The target was an XRE family transcriptional regulator from Syntrophothermus.

Target sequence: MQLDLKALGRRIREQRQKLGLSRSQLAEIIGVSDYYVGQLERGERVMSLAVFMRFVFCLRVSPDYLLTGAQNDNILSVGDPGHTHYFASSKPDPELTELLARCSSQELELIKEIVKLLLAYTSAQSLR

Starting antibody Fv, numbered sequentially along each chain: VH: EVQLVESGGGLVQPKGSLKLSCAASGFTFSIYLMNWVRQAPGKGLEWVARILGLDGDSATYYADSVKDRFTISRDDSQSMLYLQMNNLKTEDTAMYYCVRTFLIFSPNYFASYFDYWGQGTLVTVSA VL: DIQMTQSTSSLSASLGDRVTISCRASQDIDNKLNWYQQKPDGTVKVLIYYTSNLQSGVPSRFSGSGSGTDYSLTISNLEQEDIATYFCQQLSLKSATFGGGTKLEIK

Co-folded model of the target and the binder:
Amino acid sequence: MQLDLKALGRRIREQRQKLGLSRSQLAEIIGVSDYYVGQLERGERVMSLAVFMRFVFCLRVSPDYLLTGAQNDNILSVGDPGHTHYFASSKPDPELTELLARCSSQELELIKEIVKLLLAYTSAQSLR
Amino acid sequence: EVQLVESGGGLVQPKGSLKLSCAASGFTFSIYLMNWVRQAPGKGLEWVARILGLDGDSATYYADSVKDRFTISRDDSQSMLYLQMNNLKTEDTAMYYCVRTFLIFSPNYFASYFDYWGQGTLVTVSA
Amino acid sequence: DIQMTQSTSSLSASLGDRVTISCRASQDIDNKLNWYQQKPDGTVKVLIYYTSNLQSGVPSRFSGSGSGTDYSLTISNLEQEDIATYFCQQLSLKSATFGGGTKLEIK
């Protein structure tokens, strides 16, 4: 199986944008140039394992998702918005899972928005 | 043990050129961001230039005072850092240090600092 | 470019004293502030990184604090070996700026 660099780059871009980070901000964190990040997002460059792991930590996604688009076993999106699983890179805490199972659909949407906001805030805080 | 050894300093006339070298050992040179920092006699520290190196990303950055006159470069196969200095001025007289950047990649913050410094090589620009 | 100002260029104190060295940035640098010690022989080492983190091997009598534009280095229980010049530094991917330095002497 060959690594799909364009898909990898697209997933990096999507996760960066979900966190509200510019390419320049992401470049600063990783320790590479804006130009290098642009090349990666367009699939024009292959990154080392070291750089890849920095993206995993910074973007808070699983290595499997970035490399292949594989999603969490517990959550499969049917249809178009499979990208909603960017947050399911690892199994959640059992207590959190139990609490979420008690929520209505409306409550779950609110919780998802709060979590997205929190993750964007904490990632941006380390740059500023 | 990490070592950074500068060489190539000396006396040069204004508008002259000089090339500094830094031999690195004791670490994987190619993955570290490298810098030149200078200190004029009796003065403070001044950052001069930086070169990236991760994944062959060799982007360079310069202080305004040396931009377009100085060129930082690296040879990862020989673990060497260079500074080509052209159109030298008397204010370029300084001790020049080869300096390594350490990147901190923590869940709580991302930061960096200069963790290893060479002994320096003296450049004197005098008519 | 960001400018770093150490308003005190020279400081005298007695052994055992507590001294504080100030550093001000021209804009908010989000705690990305380091402190370096330069000994009289010219050797330089980092003491504090990211405002308040003590580098391994640095005595616990050194501490850093601050936020936004205002930062400080504190040395408690001053010792003879602390005779040095202290520099604050802002460091980003594309640039670095040092303060002018504060020379510490023992009376």

Every structure and effect described here was computed, and none rests on a binding measurement.

## Round 1: VH 55

VH Asp55, in CDR-H2, was mutated to Glu. The aspartate had hydrogen-bonded to target Tyr36, Arg45 and Ser48 and lay against Met47 and Val51.

The mutation was predicted to be very harmful, and the starting design remained the parent. No reliable binding mode emerged. Glutamate keeps the charge but adds a methylene, which may have overshot this close network of partners.

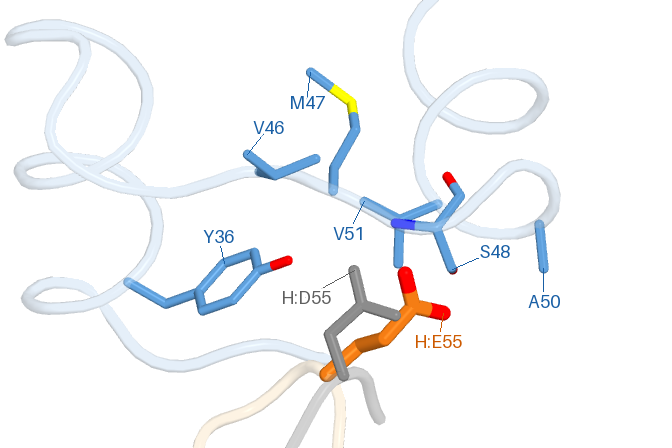
VH Asp55 to Glu near target Tyr36, Met47, Ser48 and Val51, with the old side chain gray, the new one orange and target residues blue. Here and below, any dashes link polar atoms that lie close in one sampled model; some don't hold up in repeat predictions, and the text doesn't count them.

## Round 2: VH 54 and 56, VL 30

The mutations were VH Leu54 to Asp, VH Gly56 to Pro and VL Asp30 to Gly. Leu54 had rested on target Val32 and Val51, Gly56 had grazed Arg45, and Asp30 had no lasting contact.

Computed binding went up, and this variant became the parent. VH Asp54 hydrogen-bonded to target Ser48 while still touching Val51, and VH Pro56 settled against Tyr36 and Arg45. VH Ile31 reached target Ala50 and Arg54, while VH Asp55 exchanged earlier partners for Ser33. Proline may have stiffened the loop, but no single mutation could be credited.

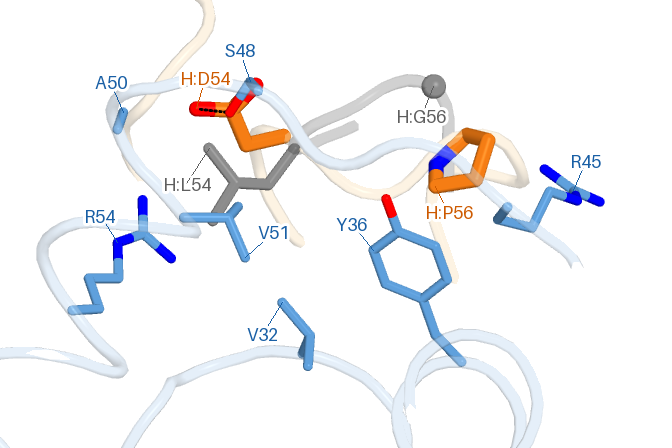
VH Leu54 to Asp and Gly56 to Pro, with target Val32, Tyr36, Arg45, Ser48 and Val51.

## Round 3: VH 55

VH Asp55 to Glu was tried on the new parent, where the aspartate hydrogen-bonded to target Ser33.

The predicted effect was positive, and Glu55 was carried forward. It kept the Ser33 bonds and added contact with target Val32 and Tyr36, while VH Asp54 gained a salt bridge to target Arg54. The rearranged loop had probably made room for the longer side chain. The same mutation thus had opposite predicted effects in two backgrounds.

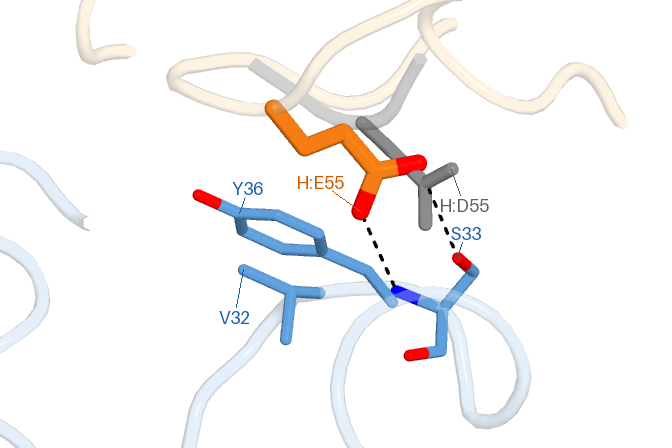
VH Asp55 to Glu beside target Val32, Ser33 and Tyr36.

## Round 4: VH 54

VH Asp54 was changed to Ser. It had contacted target Ser48 and Val51 and paired with Arg54.

The variant ranked far worse than the parent. Serine held no stable contact, and VH Leu52 and Glu55 lost some of theirs. Shorter and uncharged, it could not replace the salt bridge, which had probably helped position the loop.

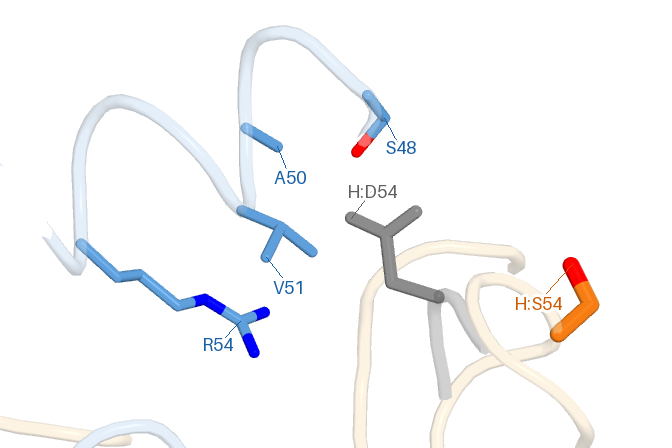
VH Asp54 to Ser, with target Ser48, Val51 and Arg54.

## Round 5: VH 52, 55 and 110

This round combined VH Leu52 to Val, Glu55 to Pro and Phe110 to Tyr. Leu52 and Glu55 had both engaged target Val32 and Ser33, and Phe110 had touched Ile29 and Cys58.

The set was expected to hurt badly and was discarded. The complex could not be modelled with confidence. Proline cannot reproduce glutamate's side-chain hydrogen bonds, although either other mutation might have contributed.

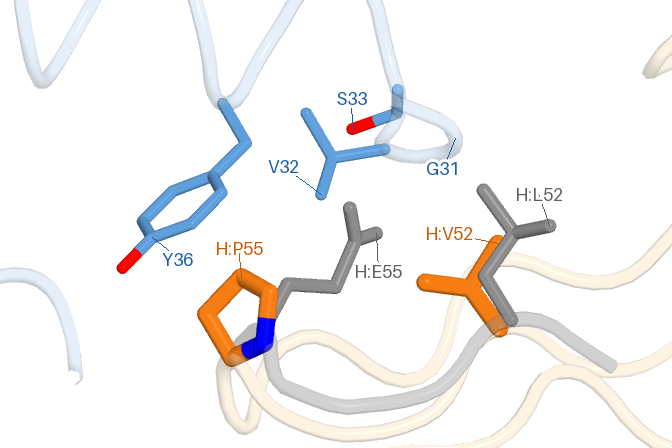
VH Leu52 to Val and Glu55 to Pro near target Val32, Ser33 and Tyr36.

## Round 6: VH 52, 55 and 107, VL 92

VH Leu52 to Asp and Glu55 to Pro, both facing target Val32 and Ser33, came with VH Pro107 to Ser and VL Ser92 to Gly. The Pro107 backbone had hydrogen-bonded to target Arg60, and Ser92 had brushed Glu28.

Computed binding fell steeply, so the parent stayed. No dependable structure resulted. A charge against target Val32 and the loss of VH Glu55 were both plausible causes.

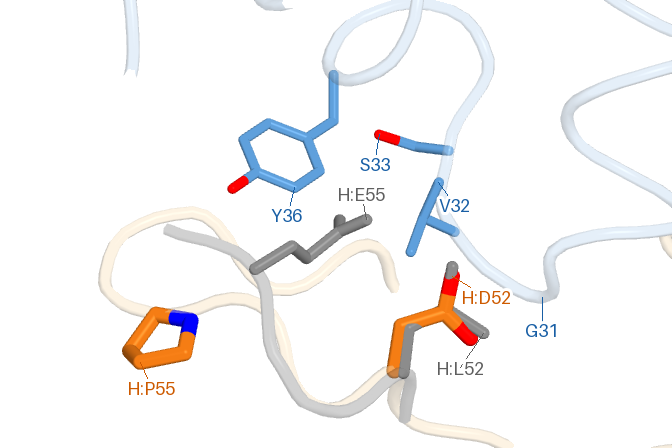
VH Leu52 to Asp and Glu55 to Pro, with target Gly31, Val32 and Ser33.

## Round 7: VL 93

VL Leu93, in CDR-L3, became Phe. The leucine had lain against target Glu28 and Gly31, with a backbone hydrogen bond to Glu28.

The predicted effect was strongly negative, and leucine was retained. Phenylalanine also touched target Val32 and Ser33, but the hydrogen bond disappeared and the antibody shifted. The ring was probably too bulky for the original fit, despite its wider contact.

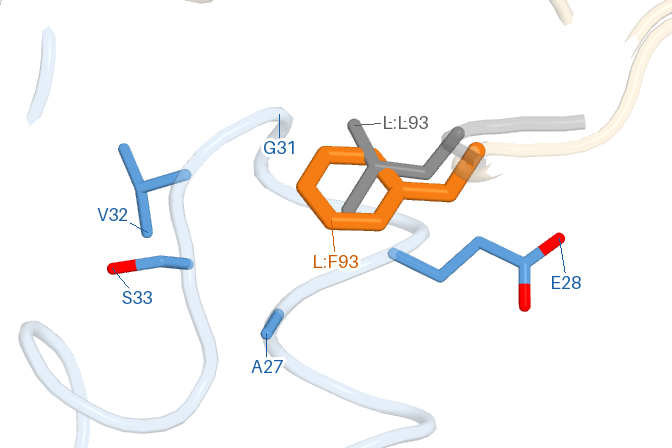
VL Leu93 to Phe, with target Glu28, Gly31, Val32 and Ser33.

## Round 8: VH 33, 54, 105 and 108

The mutations were VH Leu33 to Glu, Asp54 to His, Phe105 to Gly and Asn108 to His. Leu33 had skimmed target Gly31, Asp54 had paired with Arg54, and Phe105 had rested on Ile29, Arg54 and Phe57. Asn108 had no regular partner.

This combination ranked far below the parent. Its placement on the target was uncertain. Removing both an acid and a large hydrophobic side chain probably cost two anchors at once.

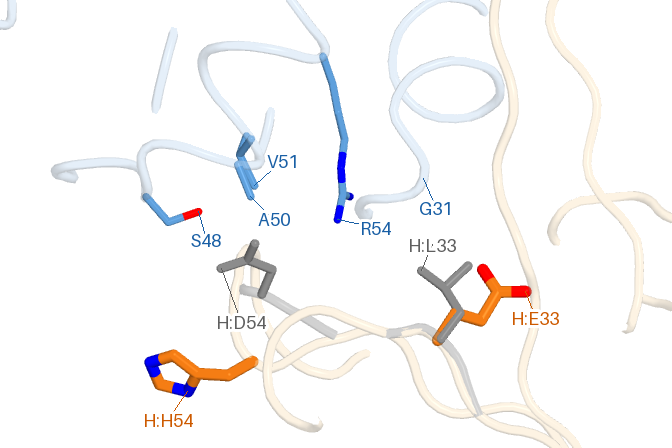
VH Leu33 to Glu and Asp54 to His near target Gly31, Ser48, Val51 and Arg54.

## Round 9: VH 54, 56 and 108, VL 93

VH Asp54 to Tyr, Pro56 to Arg and Asn108 to Gln were joined by VL Leu93 to Tyr. Asp54 had bridged to target Arg54, Pro56 had touched Tyr36, and Leu93 had covered Glu28 and Gly31. Asn108 had been free of steady contacts.

These were predicted to be very harmful together and were dropped. No credible complex was obtained. Losing the VH acid and placing a ring at VL 93 echoed rounds 4 and 7, so either might have sufficed.

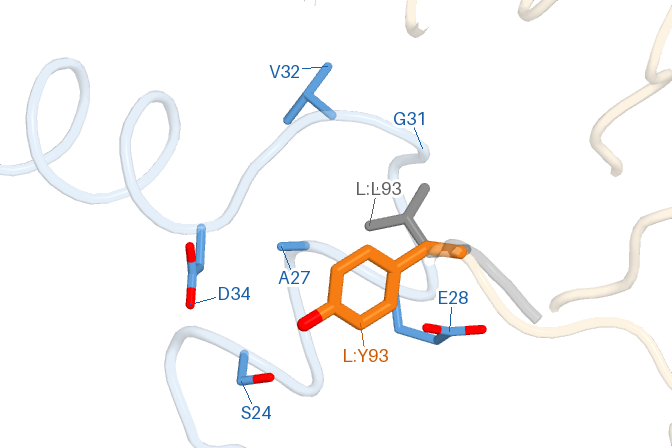
VL Leu93 to Tyr beside target Ala27, Glu28, Gly31 and Val32.

## Round 10: VH 31, 103 and 105

This variant carried VH Ile31 to Val, Leu103 to Val and Phe105 to Leu. All three old residues had contacted target Arg54, Ile31 through its backbone, and Phe105 had also touched Ile29 and Phe57.

Computed binding dropped sharply, leaving the parent in place. The antibody moved, both valines made only glancing contact, and VH Leu105 kept just target Ile29. Shrinking three hydrophobic side chains together may have left the interface underfilled.

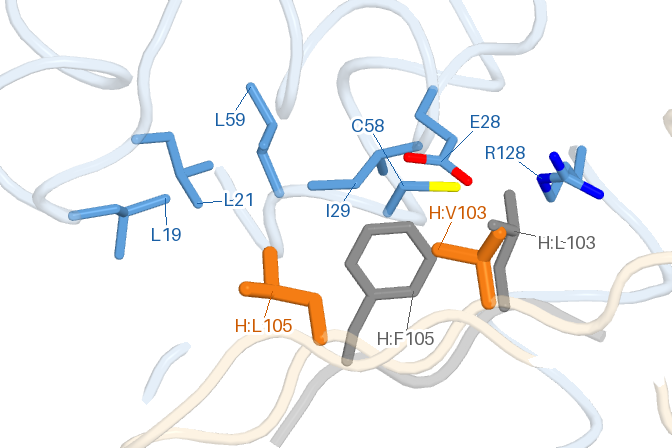
VH Leu103 to Val and Phe105 to Leu, with target Glu28, Ile29 and Cys58.

## Round 11: VH 105

VH Phe105, the CDR-H3 residue against target Ile29, Arg54 and Phe57, was mutated to Met.

The change was predicted to be harmless but no improvement, so the parent was kept. Methionine touched the same residues, although VH Ile31 lost its bond to target Arg54. The patch apparently needed hydrophobic bulk rather than an aromatic ring.

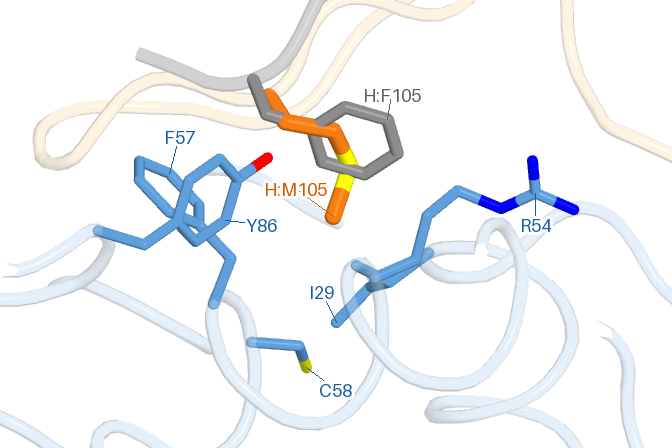
VH Phe105 to Met, with target Ile29, Arg54, Phe57 and Cys58.

## Round 12: VH 54, 105 and 106, VL 92

VH Asp54 to Ser, Phe105 to Leu and Ser106 to Gly accompanied VL Ser92 to Pro. Asp54 and Phe105 had both engaged target Arg54, Ser92 had grazed Glu28, and Ser106 had no persistent contact.

The variant ranked much worse and was set aside. Its binding mode was unresolved. VH Ser54 alone had been costly in round 4, so little could be learned about the other mutations.

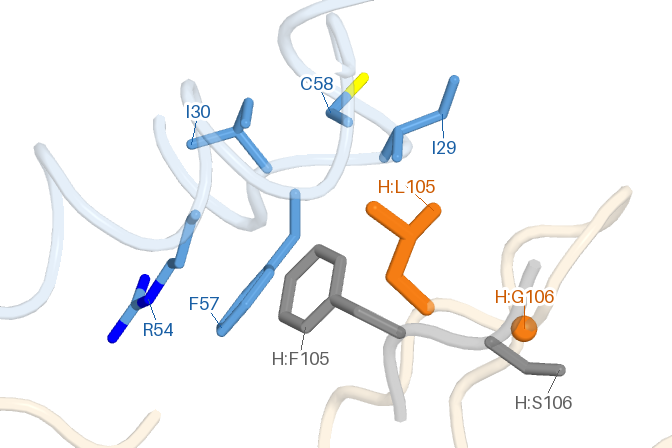
VH Phe105 to Leu and Ser106 to Gly near target Ile29, Ile30, Arg54 and Phe57.

## Round 13: VH 53

VH Gly53, which had only brushed target Gly31 and Val32, became Leu.

The mutation was expected to hurt greatly, and glycine stayed. VH Leu53 made a backbone hydrogen bond with target Gly31, but the antibody shifted, bringing CDR-H1 against target Leu110, Glu113 and Leu117. VH Asp54 lost all its partners. The loop probably needed glycine's small size or backbone freedom.

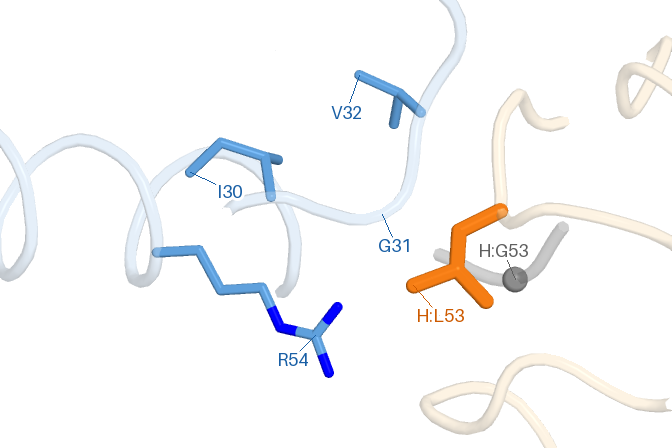
VH Gly53 to Leu, with target Ile30, Gly31, Val32 and Arg54.

## Round 14: VH 52, 53 and 57

The mutations were VH Leu52 to Asp, Gly53 to Ile and Asp57 to Val. Leu52 had lain on target Val32 and Ser33, Gly53 had skimmed Gly31 and Val32, and Asp57 had no stable partner in this parent.

The predicted effect was severely negative, and none was kept. No trustworthy placement was found. Bulk at VH 53 was again a suspect, as was charge at VH 52.

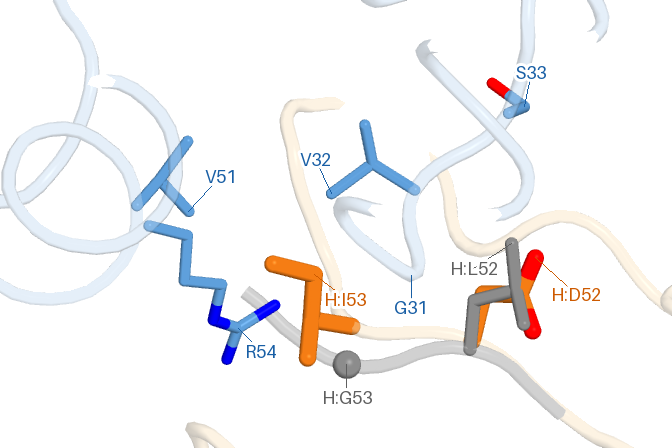
VH Leu52 to Asp and Gly53 to Ile near target Gly31, Val32 and Ser33.

## Round 15: VH 110

VH Phe110, which had touched target Ile29 and Cys58, was changed to Leu.

Computed binding went down, so phenylalanine remained. Leucine reached only target Ile29, which VH Phe105 no longer touched. VH Ile31 and Glu55 also lost contacts, despite a new salt bridge from VH Asp57 to target Arg45. The ring may have supported the surrounding packing.

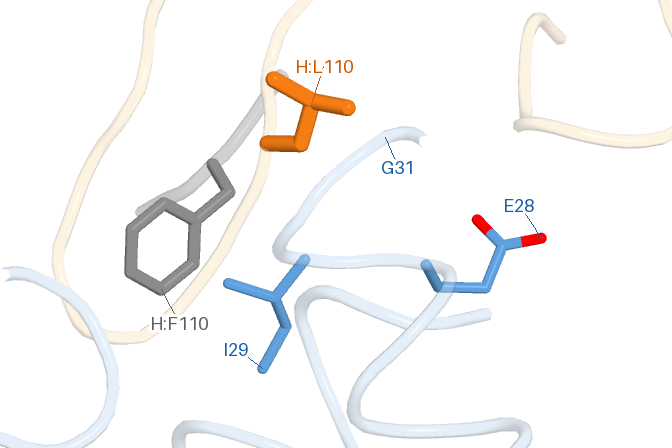
VH Phe110 to Leu beside target Glu28, Ile29 and Gly31.

## Round 16: VH 33, 58 and 105, VL 49

VH Leu33 to Asn, Ser58 to Gly and Phe105 to Ile were combined with VL Tyr49 to His. Leu33 had grazed target Gly31, and Phe105 had contacted Ile29, Arg54 and Phe57. The other two had no lasting contacts.

The set was predicted to be helpful and was carried forward. VH Asn33 hydrogen-bonded to the target Gly31 backbone, and VH Ile105 added Ile30 and Cys58 to its partners. VH Leu103 reached target Ile30 and VL Leu93 reached Ala27, while VH Glu55 lost Val32 and VH Phe110 lost Cys58. The new bond and broader packing were plausible causes, but neither was isolated.

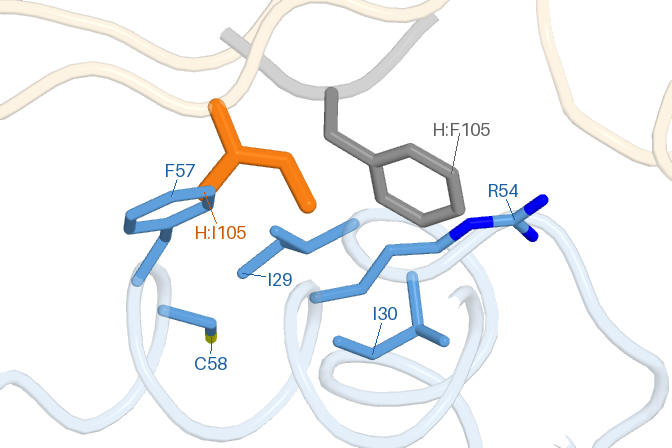
VH Phe105 to Ile, with target Ile29, Ile30, Arg54, Phe57 and Cys58.

## What the predictions favored

The round 16 design was the best overall. It ranked far better than the start, with a confidently modelled interface and the mutations of rounds 2, 3 and 16.

Final sequence: VH: EVQLVESGGGLVQPKGSLKLSCAASGFTFSIYNMNWVRQAPGKGLEWVARILGDEPDGATYYADSVKDRFTISRDDSQSMLYLQMNNLKTEDTAMYYCVRTFLIISPNYFASYFDYWGQGTLVTVSA VL: DIQMTQSTSSLSASLGDRVTISCRASQDIGNKLNWYQQKPDGTVKVLIHYTSNLQSGVPSRFSGSGSGTDYSLTISNLEQEDIATYFCQQLSLKSATFGGGTKLEIK

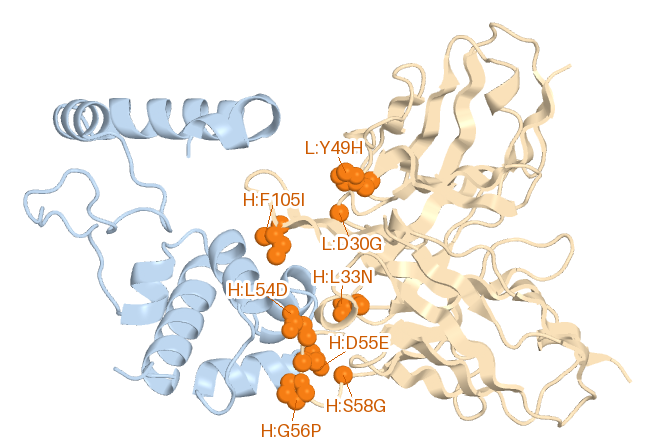
The final complex, with the target pale blue, the binder pale orange and side chains that differ from the start as orange spheres.

The predictions favored an acid at VH 54, facing target Ser48 and Arg54. Beside it they favored Glu at VH 55 for target Ser33, though only after the loop had acquired Asp54 and Pro56. The best design also kept VH Leu52 on target Val32 and used VH Asn33 to bond to the Gly31 backbone.

The target's helical patch of Ile29, Ile30, Phe57 and Cys58 suited hydrophobic side chains: Leu at VH 103, Phe at VH 110, and Ile, Phe or Met at VH 105. Leucine at VL 93 fitted against target Glu28 and Gly31.

The clearest things to avoid, by these predictions, were losing the acid at VH 54, adding bulk at VH 53, putting a ring at VL 93 and shrinking VH 110.